The target was a SKI/SNO/DAC domain-containing protein from Archelosauria.

Target sequence: GEFQTGYQEIEGINLGYLQVNGTQMFALAQVLSDLFKDIPRTTISKKMETLKIKSRRCDLRELRTLKAIRSVPTRAVKCSLISKADLEALCSSCKGLGPGRRKRKRR

Starting minibinder sequence: MSERARELLRELRDLIERLSESFGEQLADMVIEEALYRIASEEGEDVSLDNLSASQARRLLSFLDENFGGYDDRFAREFDRLRREFQEVERQQ

Folding the sequences together gives this model.
Amino acid sequence: GEFQTGYQEIEGINLGYLQVNGTQMFALAQVLSDLFKDIPRTTISKKMETLKIKSRRCDLRELRTLKAIRSVPTRAVKCSLISKADLEALCSSCKGLGPGRRKRKRR
Amino acid sequence: MSERARELLRELRDLIERLSESFGEQLADMVIEEALYRIASEEGEDVSLDNLSASQARRLLSFLDENFGGYDDRFAREFDRLRREFQEVERQQ
Repeated sequence: GEFQTGYQEIEGINLGYLQVNGTQMFALAQVLSDLFKDIPRTTISKKMETLKIKSRRCDLRELRTLKAIRSVPTRAVKCSLISKADLEALCSSCKGLGPGRRKRKRR
Repeated sequence: MSERARELLRELRDLIERLSESFGEQLADMVIEEALYRIASEEGEDVSLDNLSASQARRLLSFLDENFGGYDDRFAREFDRLRREFQEVERQQ
């Protein structure tokens, strides 16, 4: 391929990446599905806003590469990407919402 | 695929556009891309908004309802309506 690719373990989950200009980039759909299963997506969106994380649209070369490493479905026509640094920041922000840090509200 | 199914998929794409307008493109894209990723991963199929089966479309709509239905009753009603329409297409096979 035209990009360096691989798999990176983040929080115990193996995620595919491609390297763009020295930066590991991950498919946001895979990140959400595999890593952030139990966090409401509106909460994730708010955290991204607070952290000033903007996902970006992949181009055609990147999309082909992501399909090859199975980070997006074969028929995907678009994909949002997040950098490793932003992913790590998002992970850190979400640890405050994990089990055992606070009790669920009951009302 | 039947003409009715094709029409319903067009309505689904229109609904997704309205979600983008109401909740923002980034959030809508995030949720749709994840939904398609999940369906492809769990069913082992090539999926896109253009080729969803009736059952896959209903699954996508359930995921949209889970993420957006609690914020706006009008969208919740649209999700319910389209799920019923796709269920009807499935029964007429």

All structures and outcomes described here were predicted by a model, and none was measured in an experiment.

The first trial made the swap E42T in the binder's second helix, where Glu42 had no lasting contact with the target. The swap was computed to be favorable, and this variant became the working design. Thr42 made no lasting contact either, but elsewhere binder Leu27 and Met30 settled against target Ser45, and binder Glu33 against target Ser80. Binder Asp29 gave up its salt bridges to target Arg57 and Lys78, and binder Glu34 left target Ala29. Any benefit was probably indirect, arising from how the helix sat on the target.

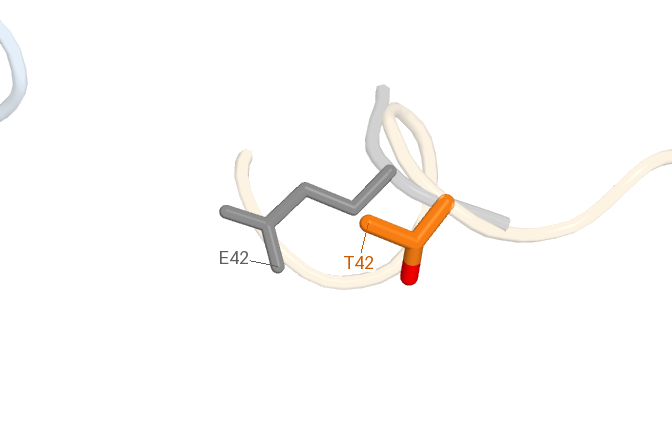
The E42T site, with the old binder laid onto the new pose, the old side chain gray and the new one orange; target residues, blue in close-ups, are too distant to appear. The close-ups each come from a single predicted structure, whose polar contacts are dashed; the description keeps to bonds found in a majority of the models.

Trial 2 tested R38Y in the same helix. Binder Arg38 lay near target Arg41, placing two positive charges close together. Predicted binding was essentially unchanged, and the working design kept its arginine. Tyr38 found no stable partner, although binder Gln26 gained a hydrogen bond to target Ser45. The repulsion between the arginines had apparently cost little.

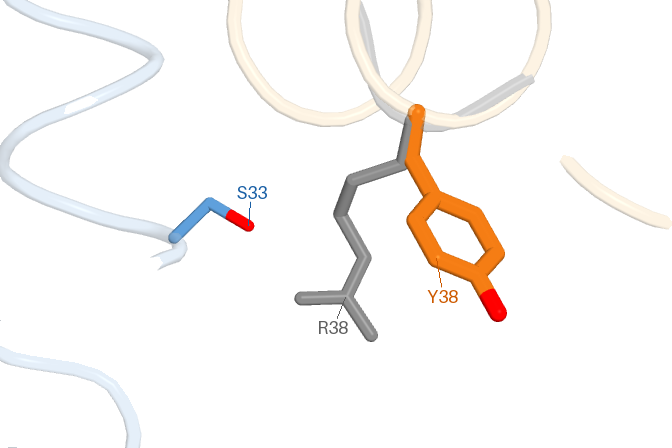
The R38Y swap, shown with target Ser33.

In trial 3, Q26G replaced a glutamine of the second helix that only grazed target Lys54. The variant came out far behind in the prediction and was dropped. Gly26 had no lasting contact. Binder Glu33 lost its packing against target Cys79 and Ser80, and binder Tyr37 its hydrogen bond to target Ser71, while binder Glu34 and Asp46 gained some packing. Glycine makes a backbone more flexible, so it may have loosened the helix that carried most of the interface.

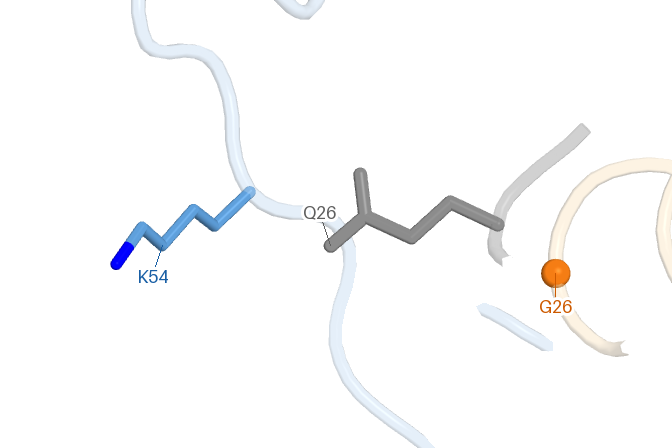
The Q26G swap, shown with target Lys54.

Trial 4, Y37F, removed the hydroxyl from a tyrosine in the second helix. Its ring rested against target Ala29, Gln30, Ser33, Val72 and Pro73, and it formed a hydrogen bond to the backbone of target Ser71. The swap was computed to be neutral and was not adopted. Phe37 kept the same packing partners without the hydrogen bond, which suggested that the ring mattered more than the hydroxyl.

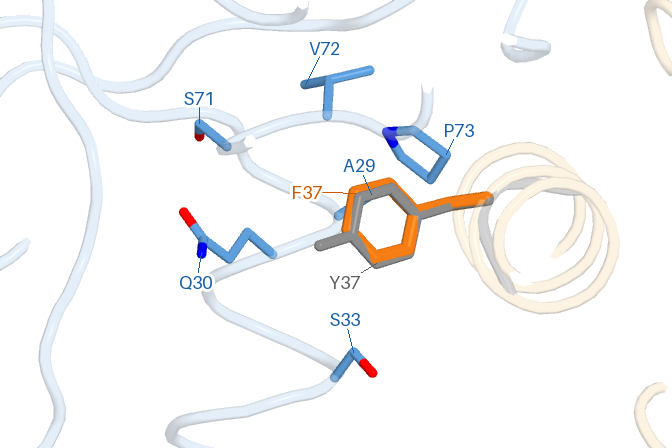
The Y37F swap among target Ala29, Gln30, Ser33, Ser71, Val72 and Pro73.

Trial 5 made D46P in the loop after the second helix, where binder Asp46 formed a salt bridge with target Arg75 and lay against target Val77. Predicted binding was weaker, so the aspartate stayed. Pro46 only brushed those two residues, and the backbone hydrogen bond between binder Val47 and target Arg75 disappeared. Proline carries no charge and restricts the backbone, so it probably cost both the charge pairing and the loop's fit.

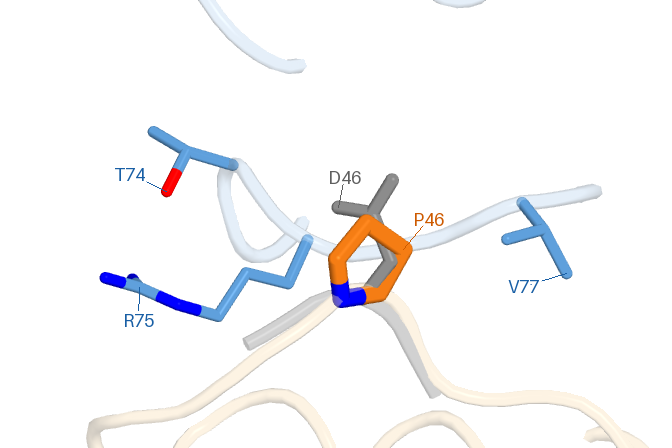
The D46P swap beside target Thr74, Arg75 and Val77.

The swap in trial 6 was E34F. Binder Glu34, in the second helix, touched target Leu32 and formed a salt bridge with target Arg41. The swap was predicted to diminish binding greatly and was discarded. Phe34 lay against target Ala29, Leu32, Ser33 and Arg41, binder Asn67 gained a hydrogen bond to that arginine, and binder Arg38 was no longer close to it. These apparent gains seemed unable to replace a negative charge beside target Arg41.

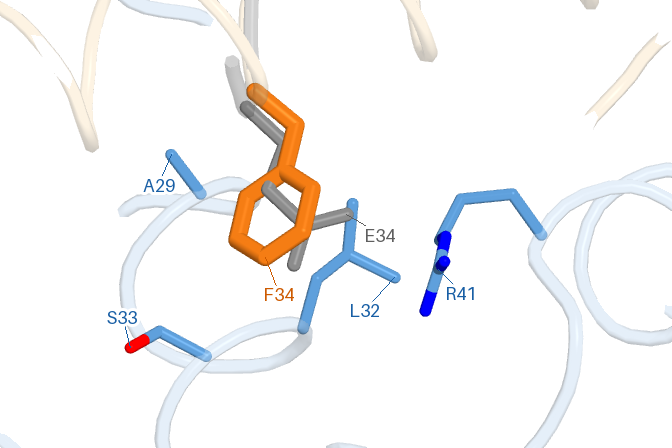
The E34F swap with target Ala29, Leu32, Ser33 and Arg41.

Trial 7, V47A, shortened a binder loop residue whose backbone was hydrogen bonded to the backbone of target Arg75. This was computed to be unfavorable, and valine was retained. Ala47 made only glancing contact with target Arg75 and Val77, and the hydrogen bond was gone. Alanine has the same backbone groups, so the branched valine side chain may have helped hold them in position.

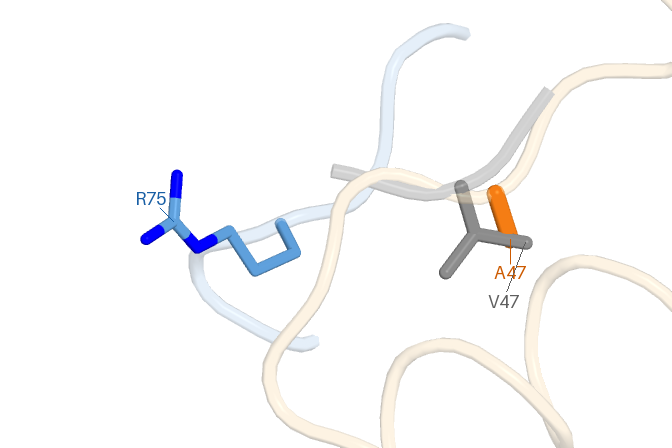
The V47A swap beside target Arg75.

In trial 8, S48A changed the next loop residue, a serine that lightly touched target Val77. The variant came out behind in the prediction and was set aside. Ala48 rested on target Arg75, and the binder shifted on the target. Binder Asp29 and Glu34 recovered the contacts lost in the first trial, but binder Leu27 left target Thr42 and Ser45, and binder Met30 left target Ile44. The lost packing plausibly outweighed the restored salt bridges.

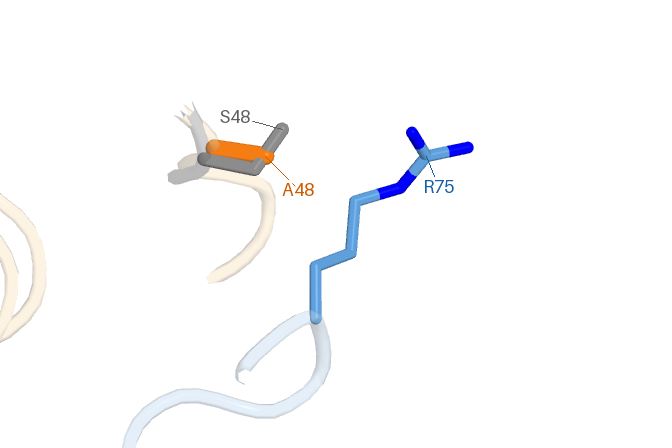
The S48A swap near target Arg75, with the old binder laid onto the new pose.

Trial 9 introduced E33A into the second helix. Binder Glu33 lay against target Cys79 and Ser80 and formed hydrogen bonds to both the backbone and the side chain of that serine. Predicted binding was much weaker, and the swap was not kept. Ala33 merely grazed target Ala29, and the binder moved, drawing its Leu27 off target Ser45 and its Met30 off target Ile44 and Ser45. The salt bridges of binder Asp29 returned without rescuing the design. The glutamate's hydrogen bonds probably helped anchor the helix.

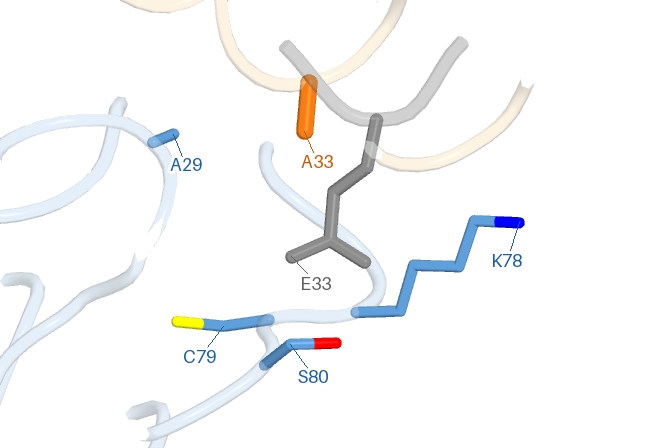
The E33A swap with target Ala29, Lys78, Cys79 and Ser80.

Trial 10, S41Y, placed a large aromatic side chain near the end of the second helix, where binder Ser41 just reached target Pro73. The swap was predicted to diminish binding, so serine remained. Tyr41 made no lasting contact, and binder Val47 lost its backbone hydrogen bond to target Arg75. The extra bulk may have disturbed the neighboring loop while offering nothing in return.

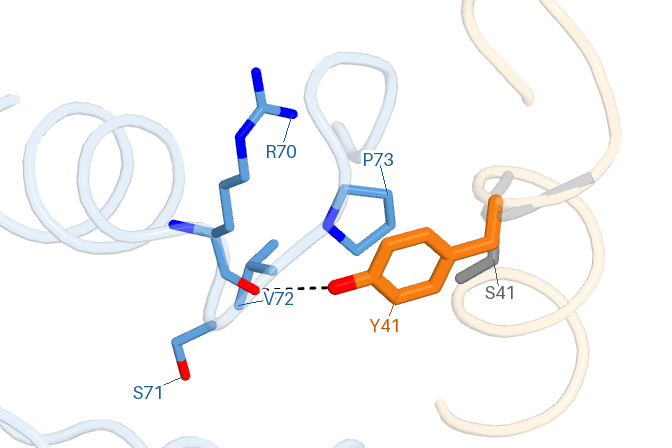
The S41Y swap near target Arg70, Ser71, Val72 and Pro73.

In trial 11, E43A shortened a binder loop glutamate that had only marginal contact with target Arg75. The variant came out ahead in the prediction and became the working design, now carrying E42T and E43A. Ala43 rested directly against that arginine. Opposite charges need a suitable geometry to pair, and here a small nonpolar side chain seemed to fit better than a long, flexible one that had formed no salt bridge.

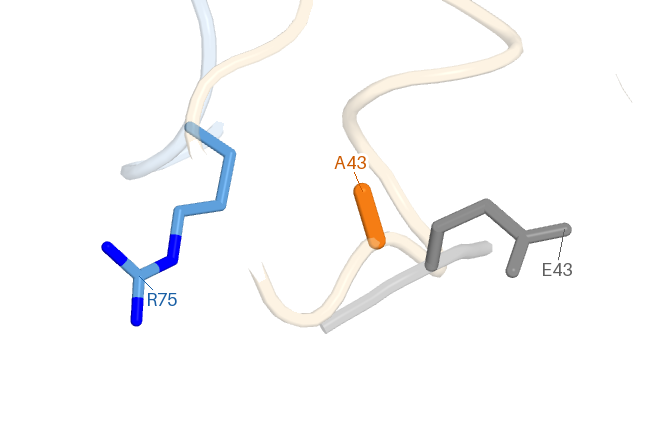
The E43A swap beside target Arg75.

Trial 12 made R77I in the fourth helix, where binder Arg77 had no persistent contact with the target. The prediction was about level with that for the new working design, which was left as it stood. Ile77 also lay outside the interface, which probably explained why exchanging a charged side chain for a hydrophobic one mattered so little.

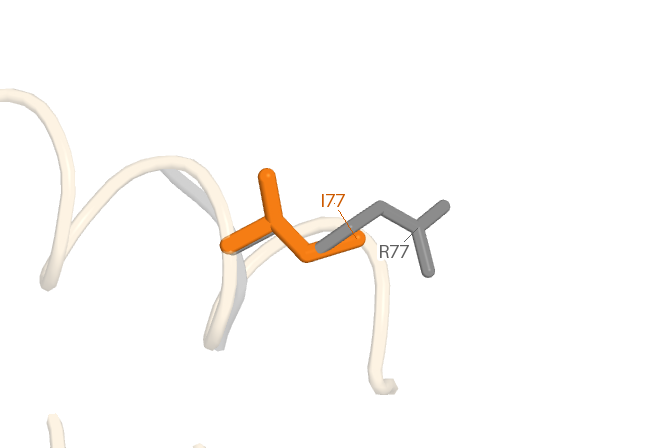
The R77I swap, with no target residue near enough to be drawn.

Trial 13, A40G, removed a methyl group from the second helix. Binder Ala40 was tucked against target Pro73, Arg75 and Ala76. The swap was computed to be strongly unfavorable and was rejected. Gly40 held none of those contacts, and binder Tyr37 lost its hydrogen bond to target Ser71, although binder Glu34 gained contacts with target Ser33. The methyl group likely filled a small space at the interface, and glycine may also have made the helix less stable.

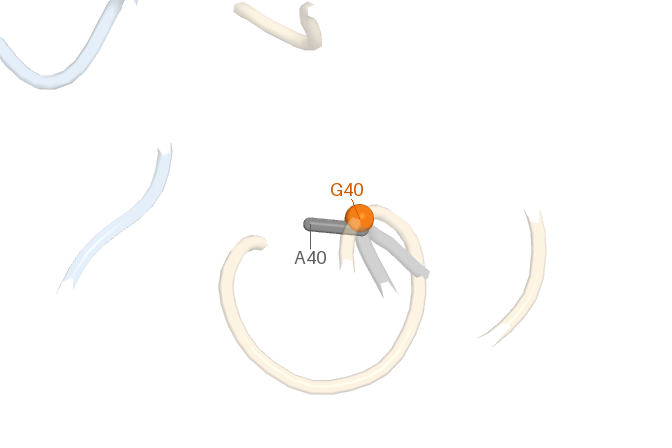
The A40G swap, with the old binder laid onto the new pose and no target residue near enough to be drawn.

Trial 14 returned to binder position 26 with Q26L. In the current working design, Gln26 skimmed target Ser45, Met48, Glu49 and Ile53. Predicted binding hardly moved, and glutamine stayed. Leu26 brushed only target Ser45, while binder Met30 lost contact with target Leu28. Leucine and glutamine both suit a helix, so the result supported the idea that glycine had harmed the backbone here more than any side-chain interaction.

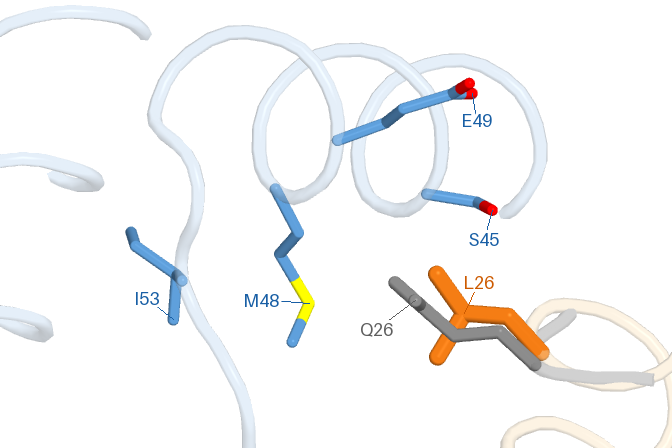
The Q26L swap with target Ser45, Met48, Glu49 and Ile53.

In trial 15, L27M exchanged one hydrophobic side chain for another in the second helix, where binder Leu27 lay across target Arg41, Thr42 and Ser45. The variant came out about even in the prediction and was not carried forward. Met27 covered the same residues, though binder Met30 again lost contact with target Leu28. This patch appeared to accept either of these similarly sized side chains.

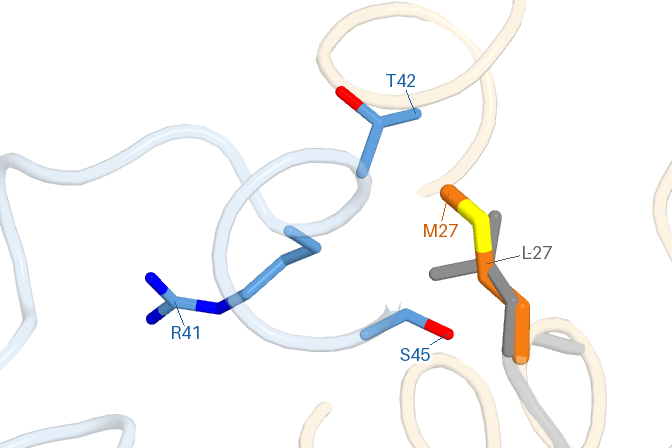
The L27M swap against target Arg41, Thr42 and Ser45.

Trial 16 tested G70P in the third helix, where binder Gly70 had faint contact with Lys105 and Arg106 in the target's basic tail. The computed effect was negligible, and glycine was retained. Pro70 had no regular partner, and binder Glu34 gained a hydrogen bond to the backbone of target Ser33. Proline often disrupts helices, and the contacts did not explain why it was tolerated here.

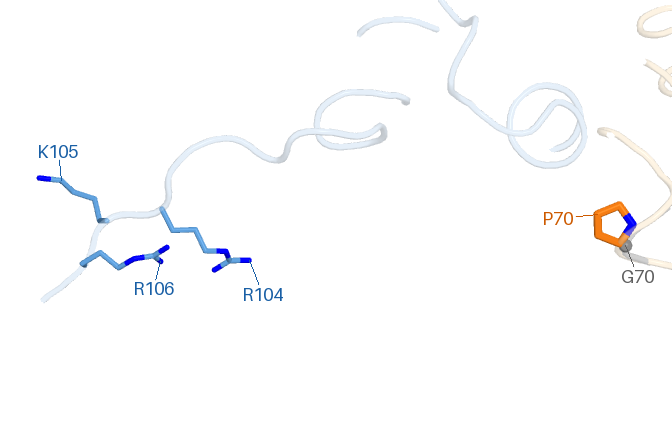
The G70P swap near target Arg104, Lys105 and Arg106.

The swap in trial 17 was E45T, at a binder loop glutamate that just reached target Arg75. It was predicted neither to boost nor to diminish binding appreciably, leaving the working design unchanged. Thr45 touched the arginine just as lightly, so the negative charge at this position seemed to contribute little.

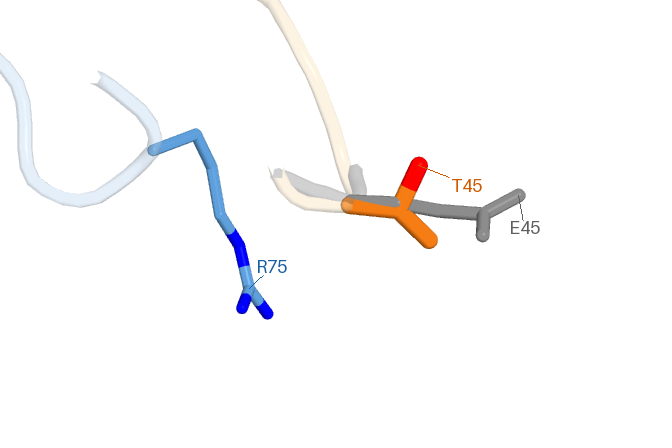
The E45T swap beside target Arg75.

Trial 18, E34R, reversed the charge of the binder glutamate that rested on target Leu32 and paired with target Arg41. Predicted binding was far weaker, and Glu34 was kept. The variant could not be placed on the target with confidence, so no new contacts could be assigned. Repulsion from target Arg41 was plausible, but the simplest explanation for both this result and E34F was the loss of the salt bridge.

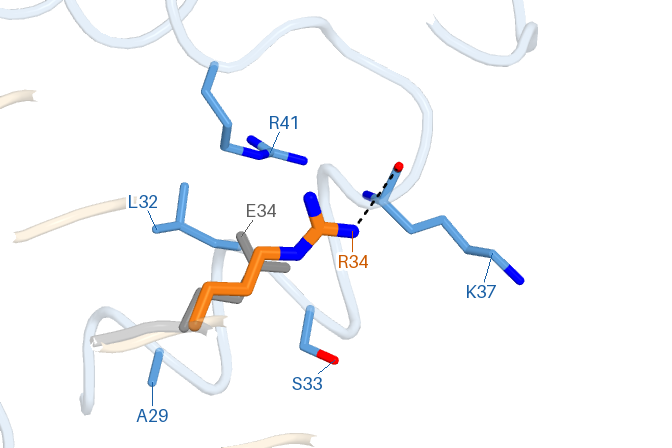
The E34R swap with target Ala29, Leu32, Ser33, Lys37 and Arg41.

Trial 19, A40N, put a larger, polar side chain where binder Ala40 met target Pro73, Arg75 and Ala76. The variant fell far behind in the prediction and was not adopted. Asn40 held only the contact with Pro73. Binder Met30 and Glu33 lost packing against target Ser45 and Ser80, respectively, and binder Tyr37 lost its hydrogen bond to target Ser71, while binder Asp29 and Glu34 gained contacts. Together with A40G, this suggested a snug site that glycine underfilled and for which asparagine was too large or too polar.

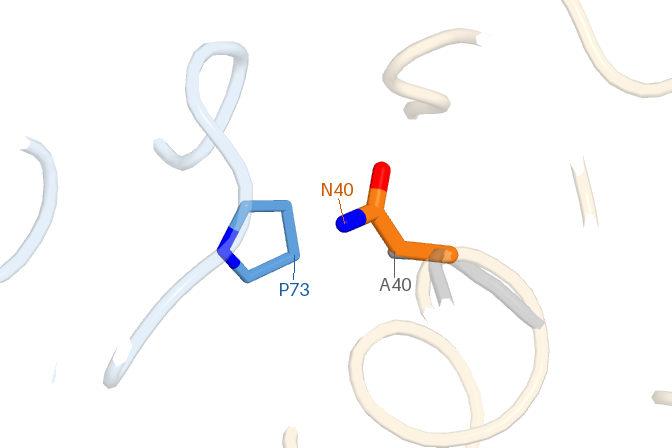
The A40N swap beside target Pro73, with the old binder laid onto the new pose.

The best design overall was the one from trial 11, carrying E42T and E43A. Its predicted binding was much stronger than that of the starting design, and its interface was modelled with confidence.

Final sequence: MSERARELLRELRDLIERLSESFGEQLADMVIEEALYRIASTAGEDVSLDNLSASQARRLLSFLDENFGGYDDRFAREFDRLRREFQEVERQQ

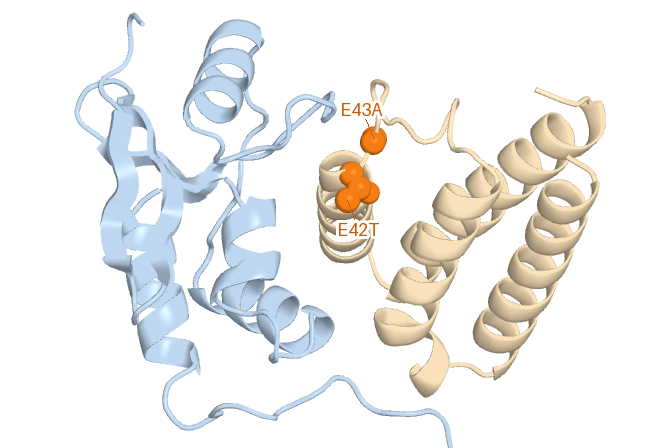
The whole final complex, with the target pale blue, the binder pale orange and the side chains changed by E42T and E43A shown as orange spheres.

Against this target, the predictions favored a binder whose second helix presented two glutamates: Glu33 to form hydrogen bonds with target Ser80, and Glu34 to pair with target Arg41. They also favored alanine at binder position 40, against target Pro73, Arg75 and Ala76. Either tyrosine or phenylalanine served at binder position 37, and either leucine or methionine at 27. Binder Met30 lay against target Leu28, Leu32, Arg41, Ile44 and Ser45, binder Val31 and Asn67 against target Arg41, and binder Tyr71 against target Thr42, but these positions were never varied.

At the end of that helix and in the following loop, the predictions preferred threonine at binder position 42 and alanine at 43 to glutamate. They favored a loop held against target Arg75 by the packing of binder Ala43, the salt bridge of Asp46 and the backbone hydrogen bonds of Gly44 and Val47, with serine kept at 48. They disfavored glycine at binder positions 26 and 40, asparagine at 40, tyrosine at 41, proline at 46, alanine at 47, and the loss of the glutamate at either 33 or 34, even when new contacts appeared elsewhere.